A nanobody against a Bacillaceae DUF2019 protein

The target is a DUF2019 domain-containing protein from Bacillaceae, possibly just one domain of it. Its binding site spans several helices, adjoining loops and the C-terminal tail.

Target sequence: MDERVNKFKEIAKKRWEYLNNDDSTKGNKYYDELLSIAKDLHSENKLHELCVLLENENIGVQFESASKLLTLSIDKVVKTLETITEKKGTLPFSAKMTLRQWRAGNLKF

Starting nanobody: QVQLQESGGGLVQPGGSLRLSCAASGFTFSINSMYWVRQAPEKGLEWVSTILGGDDSTYYKDSVKGRFTVSRDNAKNTLYLQMNSLKPEDAAQYYCATQVQEGIGMLIYRGQGTQVTVSS

Co-folded model of the target and the binder:
């Protein structure tokens, strides 16, 4: 497992801890870091290594990994996001809007 | 720059009503989802209601369904939460929030909040 997969996981955990506990400013700082890691993995043909995170117990980790993996057209990725849309809180709506934008062809890496 | 400003909070008796407003700027209001979340003392943020971007579909936490109504006025860039039949457990700081899509990710913005106090 590329070391950056664990780094992605830890940053996604931190992002959603801040977003869930009243600090969207700090949560948004981690957005750029997550995207940078995903872009680096993608350029090295290693983006698929994030797939192990789709089964992580933390729903924020599931969401962040799934949203970056959409470009690989893997059925499990869409299923993960669909499962997230059935849960409680604000994250289900993030997943719902991400899927809508993906299906409309509006997401780009 | 995204800005969100809540207003309309106050003190109300159980069974009373309040209408919260959230003035928004710095993003395309009608196509982004808007949320109400709340926080009671020493508790985490709790999702209350969502109005989706685009089609304005509305969603509610089970405990407020039938009592609260979320709406928005796209011409005024203002989100509303009509709260009826208020209970002591509804007392909290209420925040409006938005999730703005950016590429394959999203940024989260939240206002400073407005206080709702319910007491006899």

Every structure and binding outcome here comes from prediction, with nothing measured. Residues are numbered sequentially along each chain, without an antibody numbering scheme. Each mutant is made from and compared with the baseline, the best design so far.

The first mutant is Glu102→Lys/Ile104→Val/Gly105→Asp/Tyr109→Asp, all in the binder's CDR3 loop. Glu102's backbone hydrogen-bonds to target Tyr31, and Ile104 rests against target Leu35, Lys68, Lys108 and Phe109, while the other two hardly make contact. Computed binding goes down sharply. No reliable pose emerges, and the blame cannot be divided among the mutations.

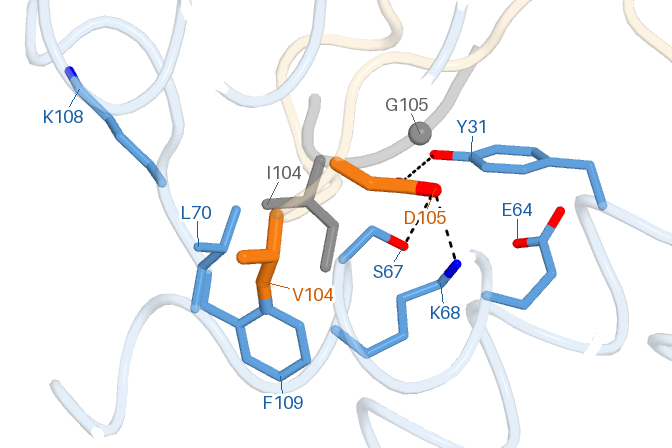
Ile104→Val and Gly105→Asp near target Tyr31, Lys68 and Phe109, with old side chains gray, new ones orange and target residues blue. The close-ups each come from a single predicted structure, whose polar contacts are dashed; the text follows the consensus of the predictions, so the two can differ.

Tyr109→Gln changes a CDR3 residue that only grazes target Ser24 and Asn28. The mutant is predicted to bind worse. Its placement is uncertain, and the tyrosine's sparse contacts do not explain the loss.

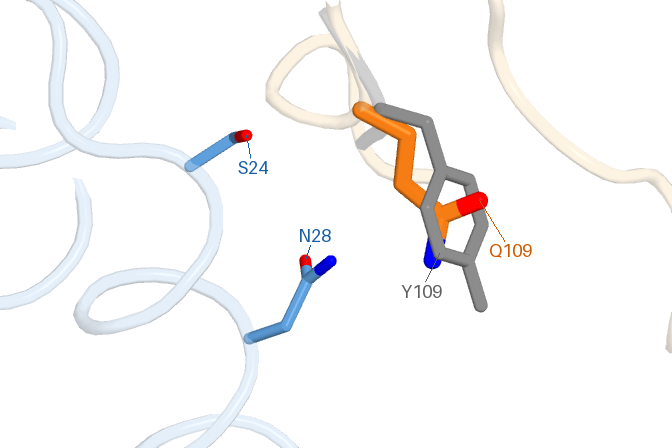
Tyr109→Gln, overlaid on the baseline pose, beside target Ser24 and Asn28.

Gln99→Thr/Ile104→Tyr/Met106→Ser/Leu107→Asp alters Ile104 along with CDR3 residues that meet target Ser94 (Gln99), Arg15, Phe63 and Ser94 (Met106), and Asn28 and Tyr31 (Leu107). The combination is expected to hurt. With no dependable model of the complex, the cause stays open.

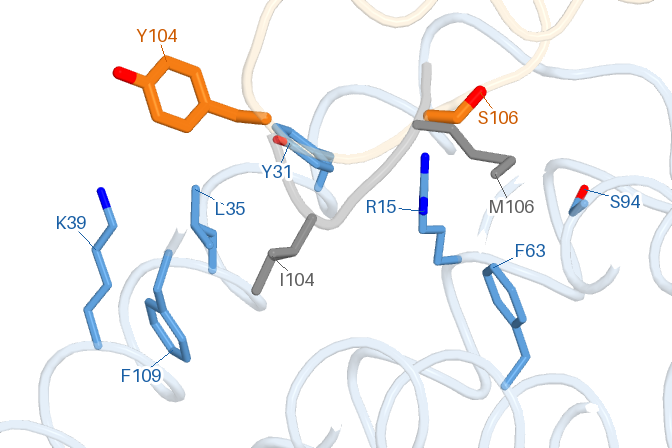
Ile104→Tyr and Met106→Ser, overlaid on the baseline pose, near target Arg15, Leu35, Ser94 and Phe109.

In Ile31→Met/Leu107→Lys, the old CDR1 isoleucine brushes target Met97, and the CDR3 leucine lies against target Asn28 and Tyr31. The pair is predicted to be advantageous and joins the baseline. Lys107 keeps the leucine's contacts and adds a salt bridge to target Asp32, whereas Met31 finds no steady partner. The bridge is a plausible cause, though neither mutation is tested alone.

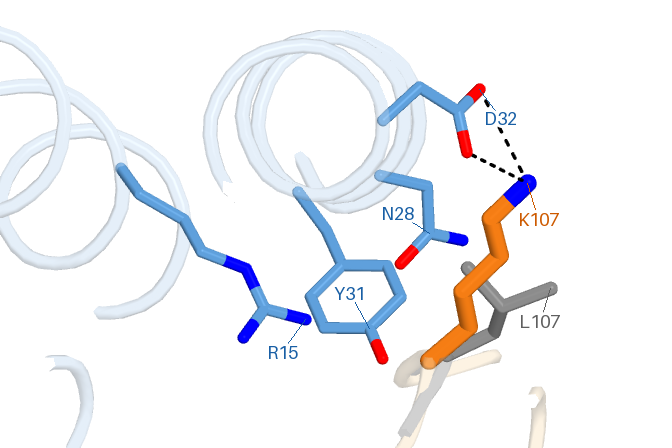
Leu107→Lys with target Asn28, Tyr31 and Asp32.

Thr50→Leu/Ile104→Val enlarges a CDR2 residue touching target Phe93 and shortens the CDR3 residue touching target Lys68 and Phe109. The changes are predicted to be tolerated, but bring no gain and are not kept. The same contacts persist, suggesting that both spots allow some variation in size.

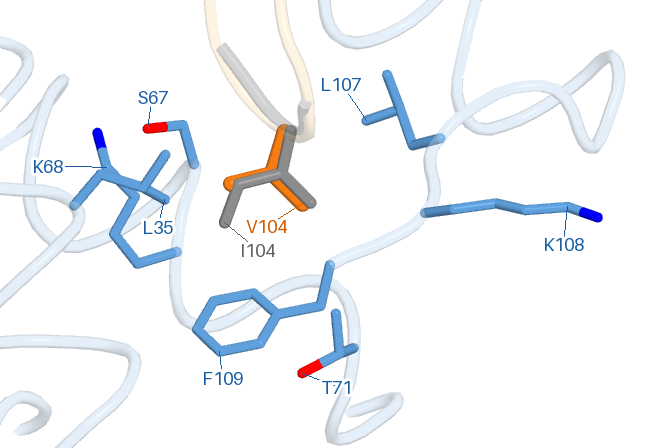
Ile104→Val among target Leu35, Lys68 and Phe109.

Leu52→Tyr replaces a CDR2 leucine in loose contact with target Phe93, Lys96, Met97 and Arg100. Computed binding holds about level, and the baseline stands. The ring settles against Phe93, Lys96 and Arg100, but binder Trp47 loses target Thr90, so gains and losses may cancel.

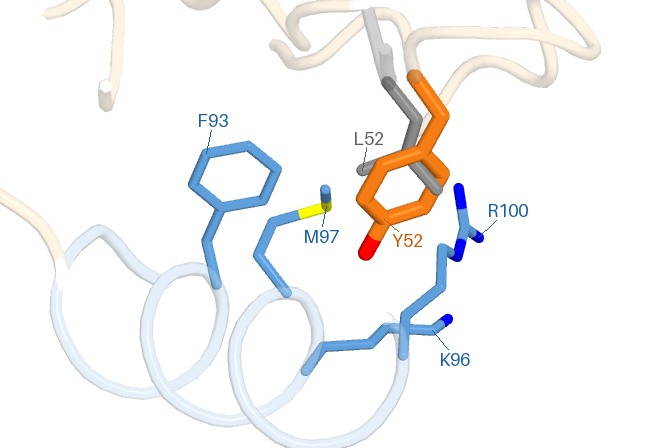
Leu52→Tyr facing target Phe93, Lys96, Met97 and Arg100.

Tyr35→Phe/Gly53→Ala/Tyr59→Arg/Ile104→Leu involves all three CDRs. Both tyrosines touch target Phe93, Gly53's backbone hydrogen-bonds to target Arg100, and Ile104 meets target Lys68 and Phe109. This mutant is predicted to bind far worse. It has no trustworthy pose, so disruption around Phe93 is only one possible explanation.

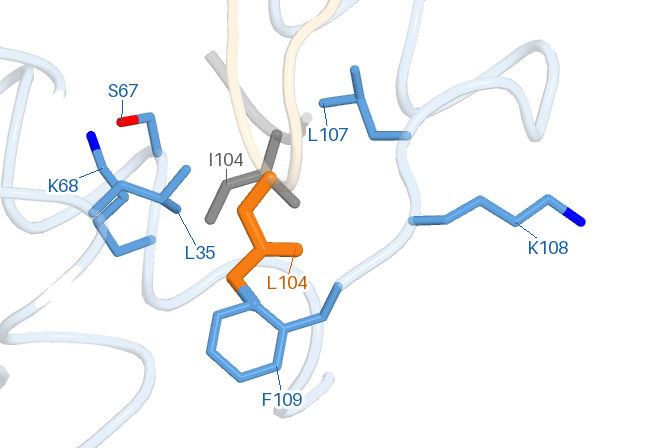
Ile104→Leu near target Leu35, Lys68 and Phe109.

Ser33→Ile/Lys107→Thr changes a CDR1 serine that skims target Met97 and the lysine paired with target Asp32. It is computed to be unfavorable. Ile33 gains contact with target Phe93 and Met97, and Thr107 still meets target Asn28 and Tyr31, but the salt bridge disappears, along with hydrogen bonds elsewhere in CDR3. These polar losses probably outweigh the added packing.

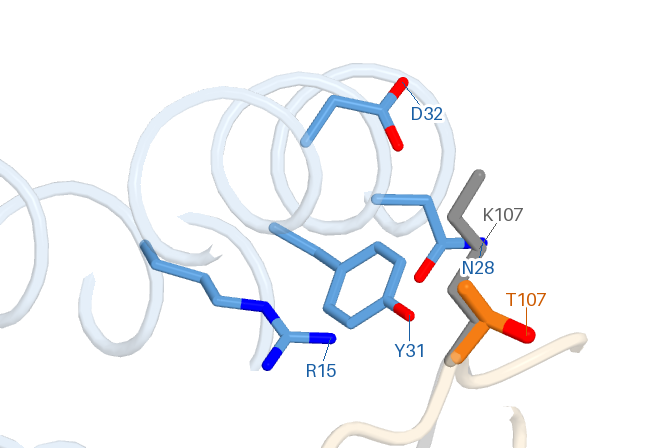
Lys107→Thr beside target Asn28, Tyr31 and Asp32.

Ile108→Asn makes a CDR3 position polar where the isoleucine leans on target Leu19 and hydrogen-bonds through its backbone to target Asn28. Predicted binding is essentially unchanged, and isoleucine stays. Asparagine preserves both interactions, likely because it is similar in size and the hydrogen bond needs no particular side chain.

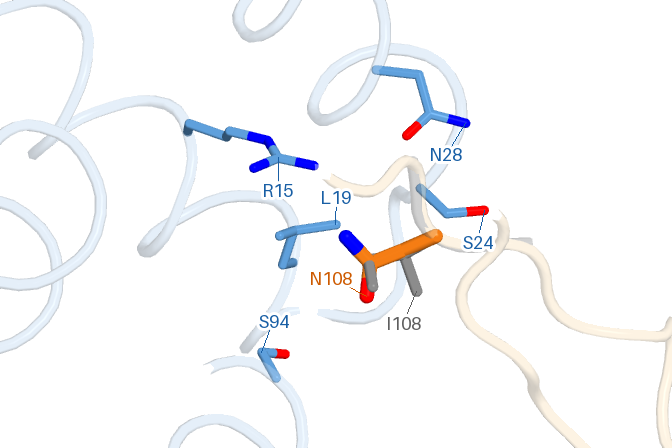
Ile108→Asn near target Leu19, Ser24 and Asn28.

Gln99→Glu puts a charge on the CDR3 residue that hydrogen-bonds to target Ser94 and the backbone of target Phe93. Computed binding goes up, making this the baseline. Glu99 keeps the Ser94 bond but loses the other, while binder Ile108 gains contact with target Trp16. These contacts do not clearly account for the improvement.

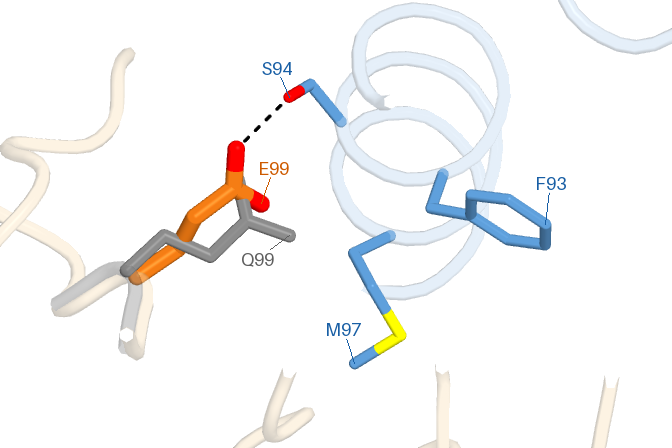
Gln99→Glu with target Phe93, Ser94 and Met97.

Gly103→Asp adds a side chain where CDR3 passes lightly over target Leu107 and Lys108. The mutation is predicted to be neutral and is not carried forward. Asp103 touches target Leu35 and forms a salt bridge with target Lys39, but binder Ile104 loses its backbone hydrogen bond to target Lys108, perhaps offsetting the benefit.

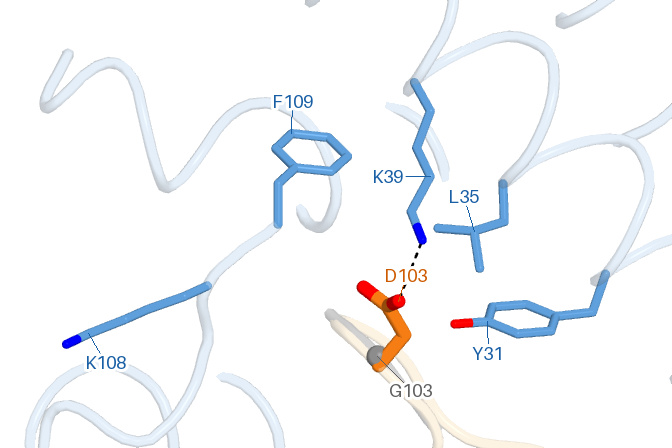
Gly103→Asp near target Leu35, Lys39 and Lys108.

Gln101→Phe replaces a CDR3 glutamine that hydrogen-bonds to the target's own Gln101 and Asn106 backbone and touches target Leu107. It is expected to help, and enters the baseline. The ring lies against target Met97, Thr98, Gln101 and Leu107, and binder Tyr59 gains a hydrogen bond to target Lys96. Covering this partly nonpolar patch seems worth more than the glutamine's bonds, for which water competes.

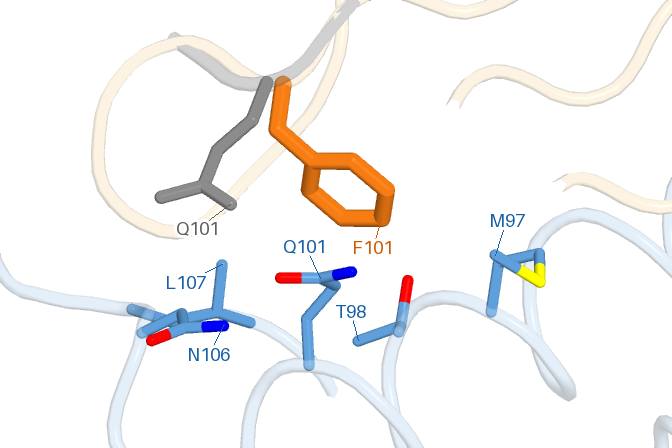
Binder Gln101→Phe among target Met97, Thr98, Gln101 and Leu107.

Next comes Ser33→Ala/Glu99→Arg/Ile104→Leu/Ile108→Phe. Ser33 sits near target Met97, Glu99 bonds to target Ser94, Ile104 meets target Lys68 and the tail, and Ile108 touches target Leu19 and Asn28. Computed binding goes up greatly, and all four mutations are kept. Arg99 hydrogen-bonds to target Thr90 as well as Ser94, Leu104 reaches target Trp102, and Phe108 covers target Trp16 and Leu19, while Ala33 remains peripheral. Longer polar reach and fuller nonpolar packing may both contribute, but no single mutation can take the credit.

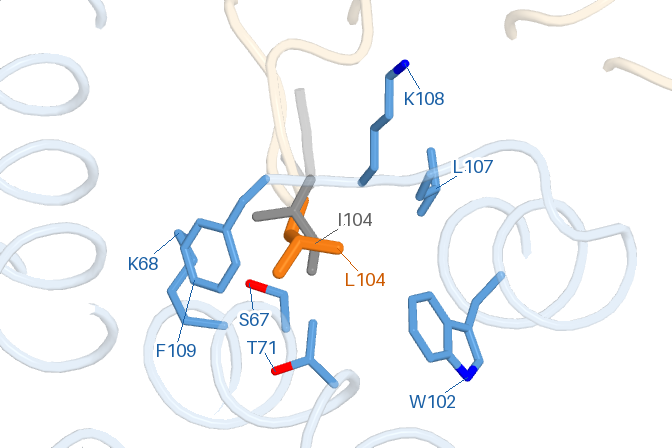
Ile104→Leu among target Lys68, Trp102, Leu107 and Phe109.

Glu102→Trp removes a negative charge close to target Asp32, at a residue whose backbone bonds to target Tyr31. It is predicted to be tolerated without gain, so Glu102 remains. Tryptophan keeps that bond and adds no steady contact, suggesting that the backbone matters most here.

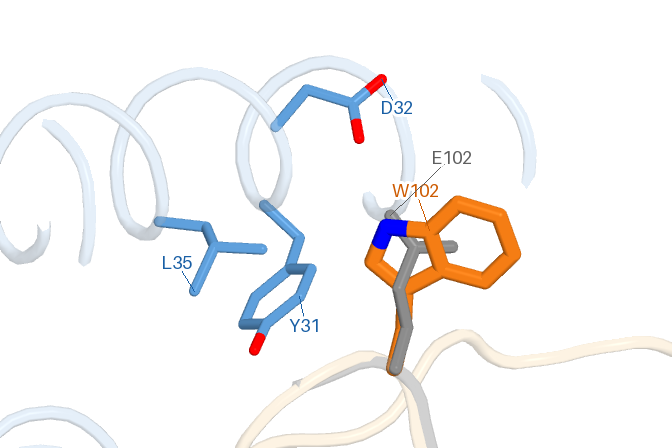
Glu102→Trp beside target Tyr31, Asp32 and Leu35.

Glu102→Trp/Met106→Trp repeats that mutation and also enlarges the methionine, which touches target Ser94 and bonds through its backbone to target Arg15. The pair is predicted to be severely damaging. Trp106 now meets target Met97, Thr98 and Gln101, while binder Tyr35 and Trp47 lose target Phe93 and Thr90, respectively. Since Trp102 alone is tolerated, the bulk of Trp106 is the likely problem, at least in this pairing.

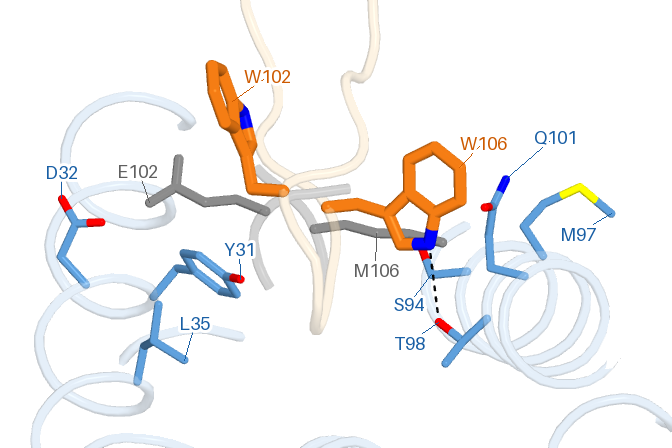
Met106→Trp and Glu102→Trp with target Tyr31, Ser94, Met97 and Thr98.

Asp55→Ser/Phe101→Asp/Gly103→Ala/Leu104→Phe changes CDR2's salt-bridge partner for target Arg100, the ring on the target's Met97 patch, and two residues beside its tail. Computed binding goes down steeply. The pose shifts, and although Phe104 makes broad contact, Ser55 and Asp101 hold nothing steadily. Losing both the bridge and the ring's packing is a reasonable, though unisolated, explanation.

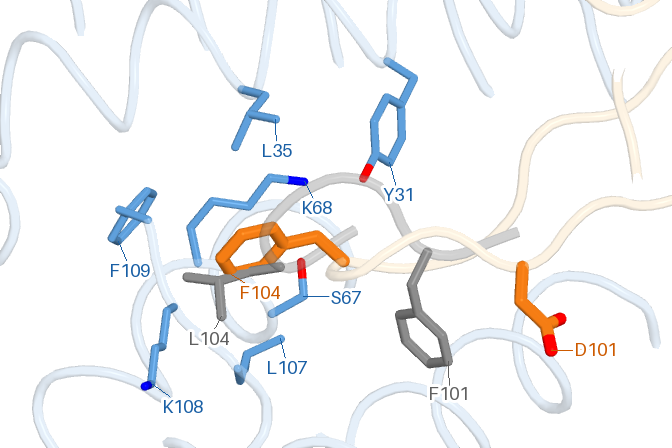
Leu104→Phe and Phe101→Asp with target Tyr31, Leu35, Lys68 and Leu107.

Leu52→Arg places a positive charge where the CDR2 leucine now nestles against target Phe93, Lys96 and Met97. The mutant is predicted to bind much worse. Arg52 gives up that packing and lies near target Arg100, and binder Met31, Tyr35 and Trp47 also lose contacts. Because tyrosine is tolerated here in an earlier baseline, charge repulsion is a likelier cause than size.

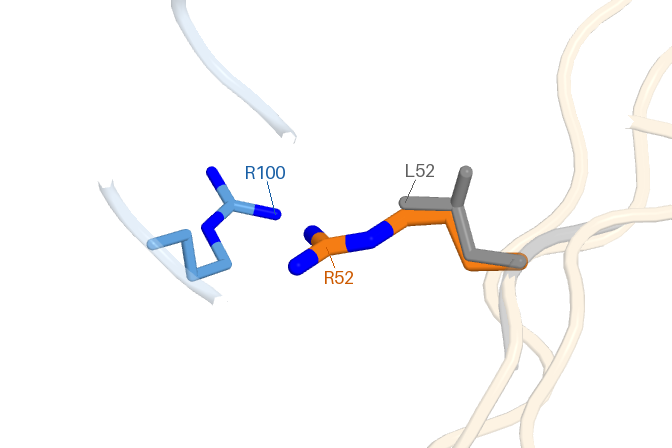
Leu52→Arg near target Arg100, with the baseline binder overlaid on the mutant's pose.

The best design overall carries Ile31→Met/Ser33→Ala/Gln99→Arg/Gln101→Phe/Ile104→Leu/Leu107→Lys/Ile108→Phe. It is predicted to bind far better than the starting nanobody, with a confidently modelled interface.

Final sequence: QVQLQESGGGLVQPGGSLRLSCAASGFTFSMNAMYWVRQAPEKGLEWVSTILGGDDSTYYKDSVKGRFTVSRDNAKNTLYLQMNSLKPEDAAQYYCATRVFEGLGMKFYRGQGTQVTVSS

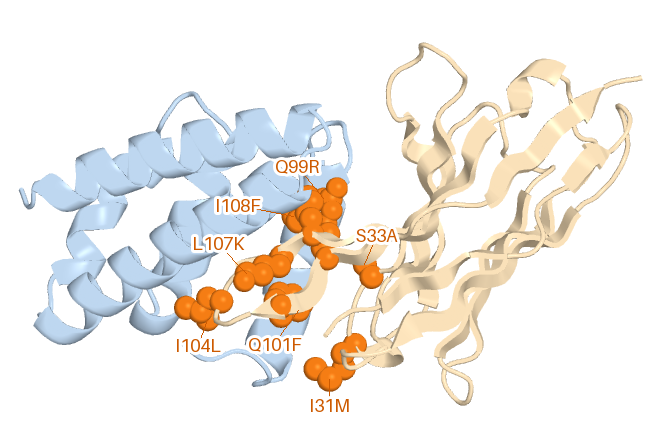
The final complex, with the target pale blue, the binder pale orange and side chains that differ from the start as orange spheres.

The predictions favor a binder whose CDR3 combines nonpolar packing with well-placed polar partners. That means an aromatic ring at 101 on the target's Met97 patch and a lysine at 107 beside target Asp32. As a group, they also favor arginine at 99 reaching target Thr90 and Ser94, leucine at 104 against the tail, and phenylalanine at 108 over target Trp16 and Leu19. Outside CDR3, binder Tyr35, Trp47, Thr50, Leu52 and Tyr59 surround target Phe93, while binder Asp55 and Arg110 pair with target Arg100 and Asp22. The predictions argue for keeping these contacts and binder Tyr109, and for avoiding a positive charge at 52 or a side chain as bulky as tryptophan at 106.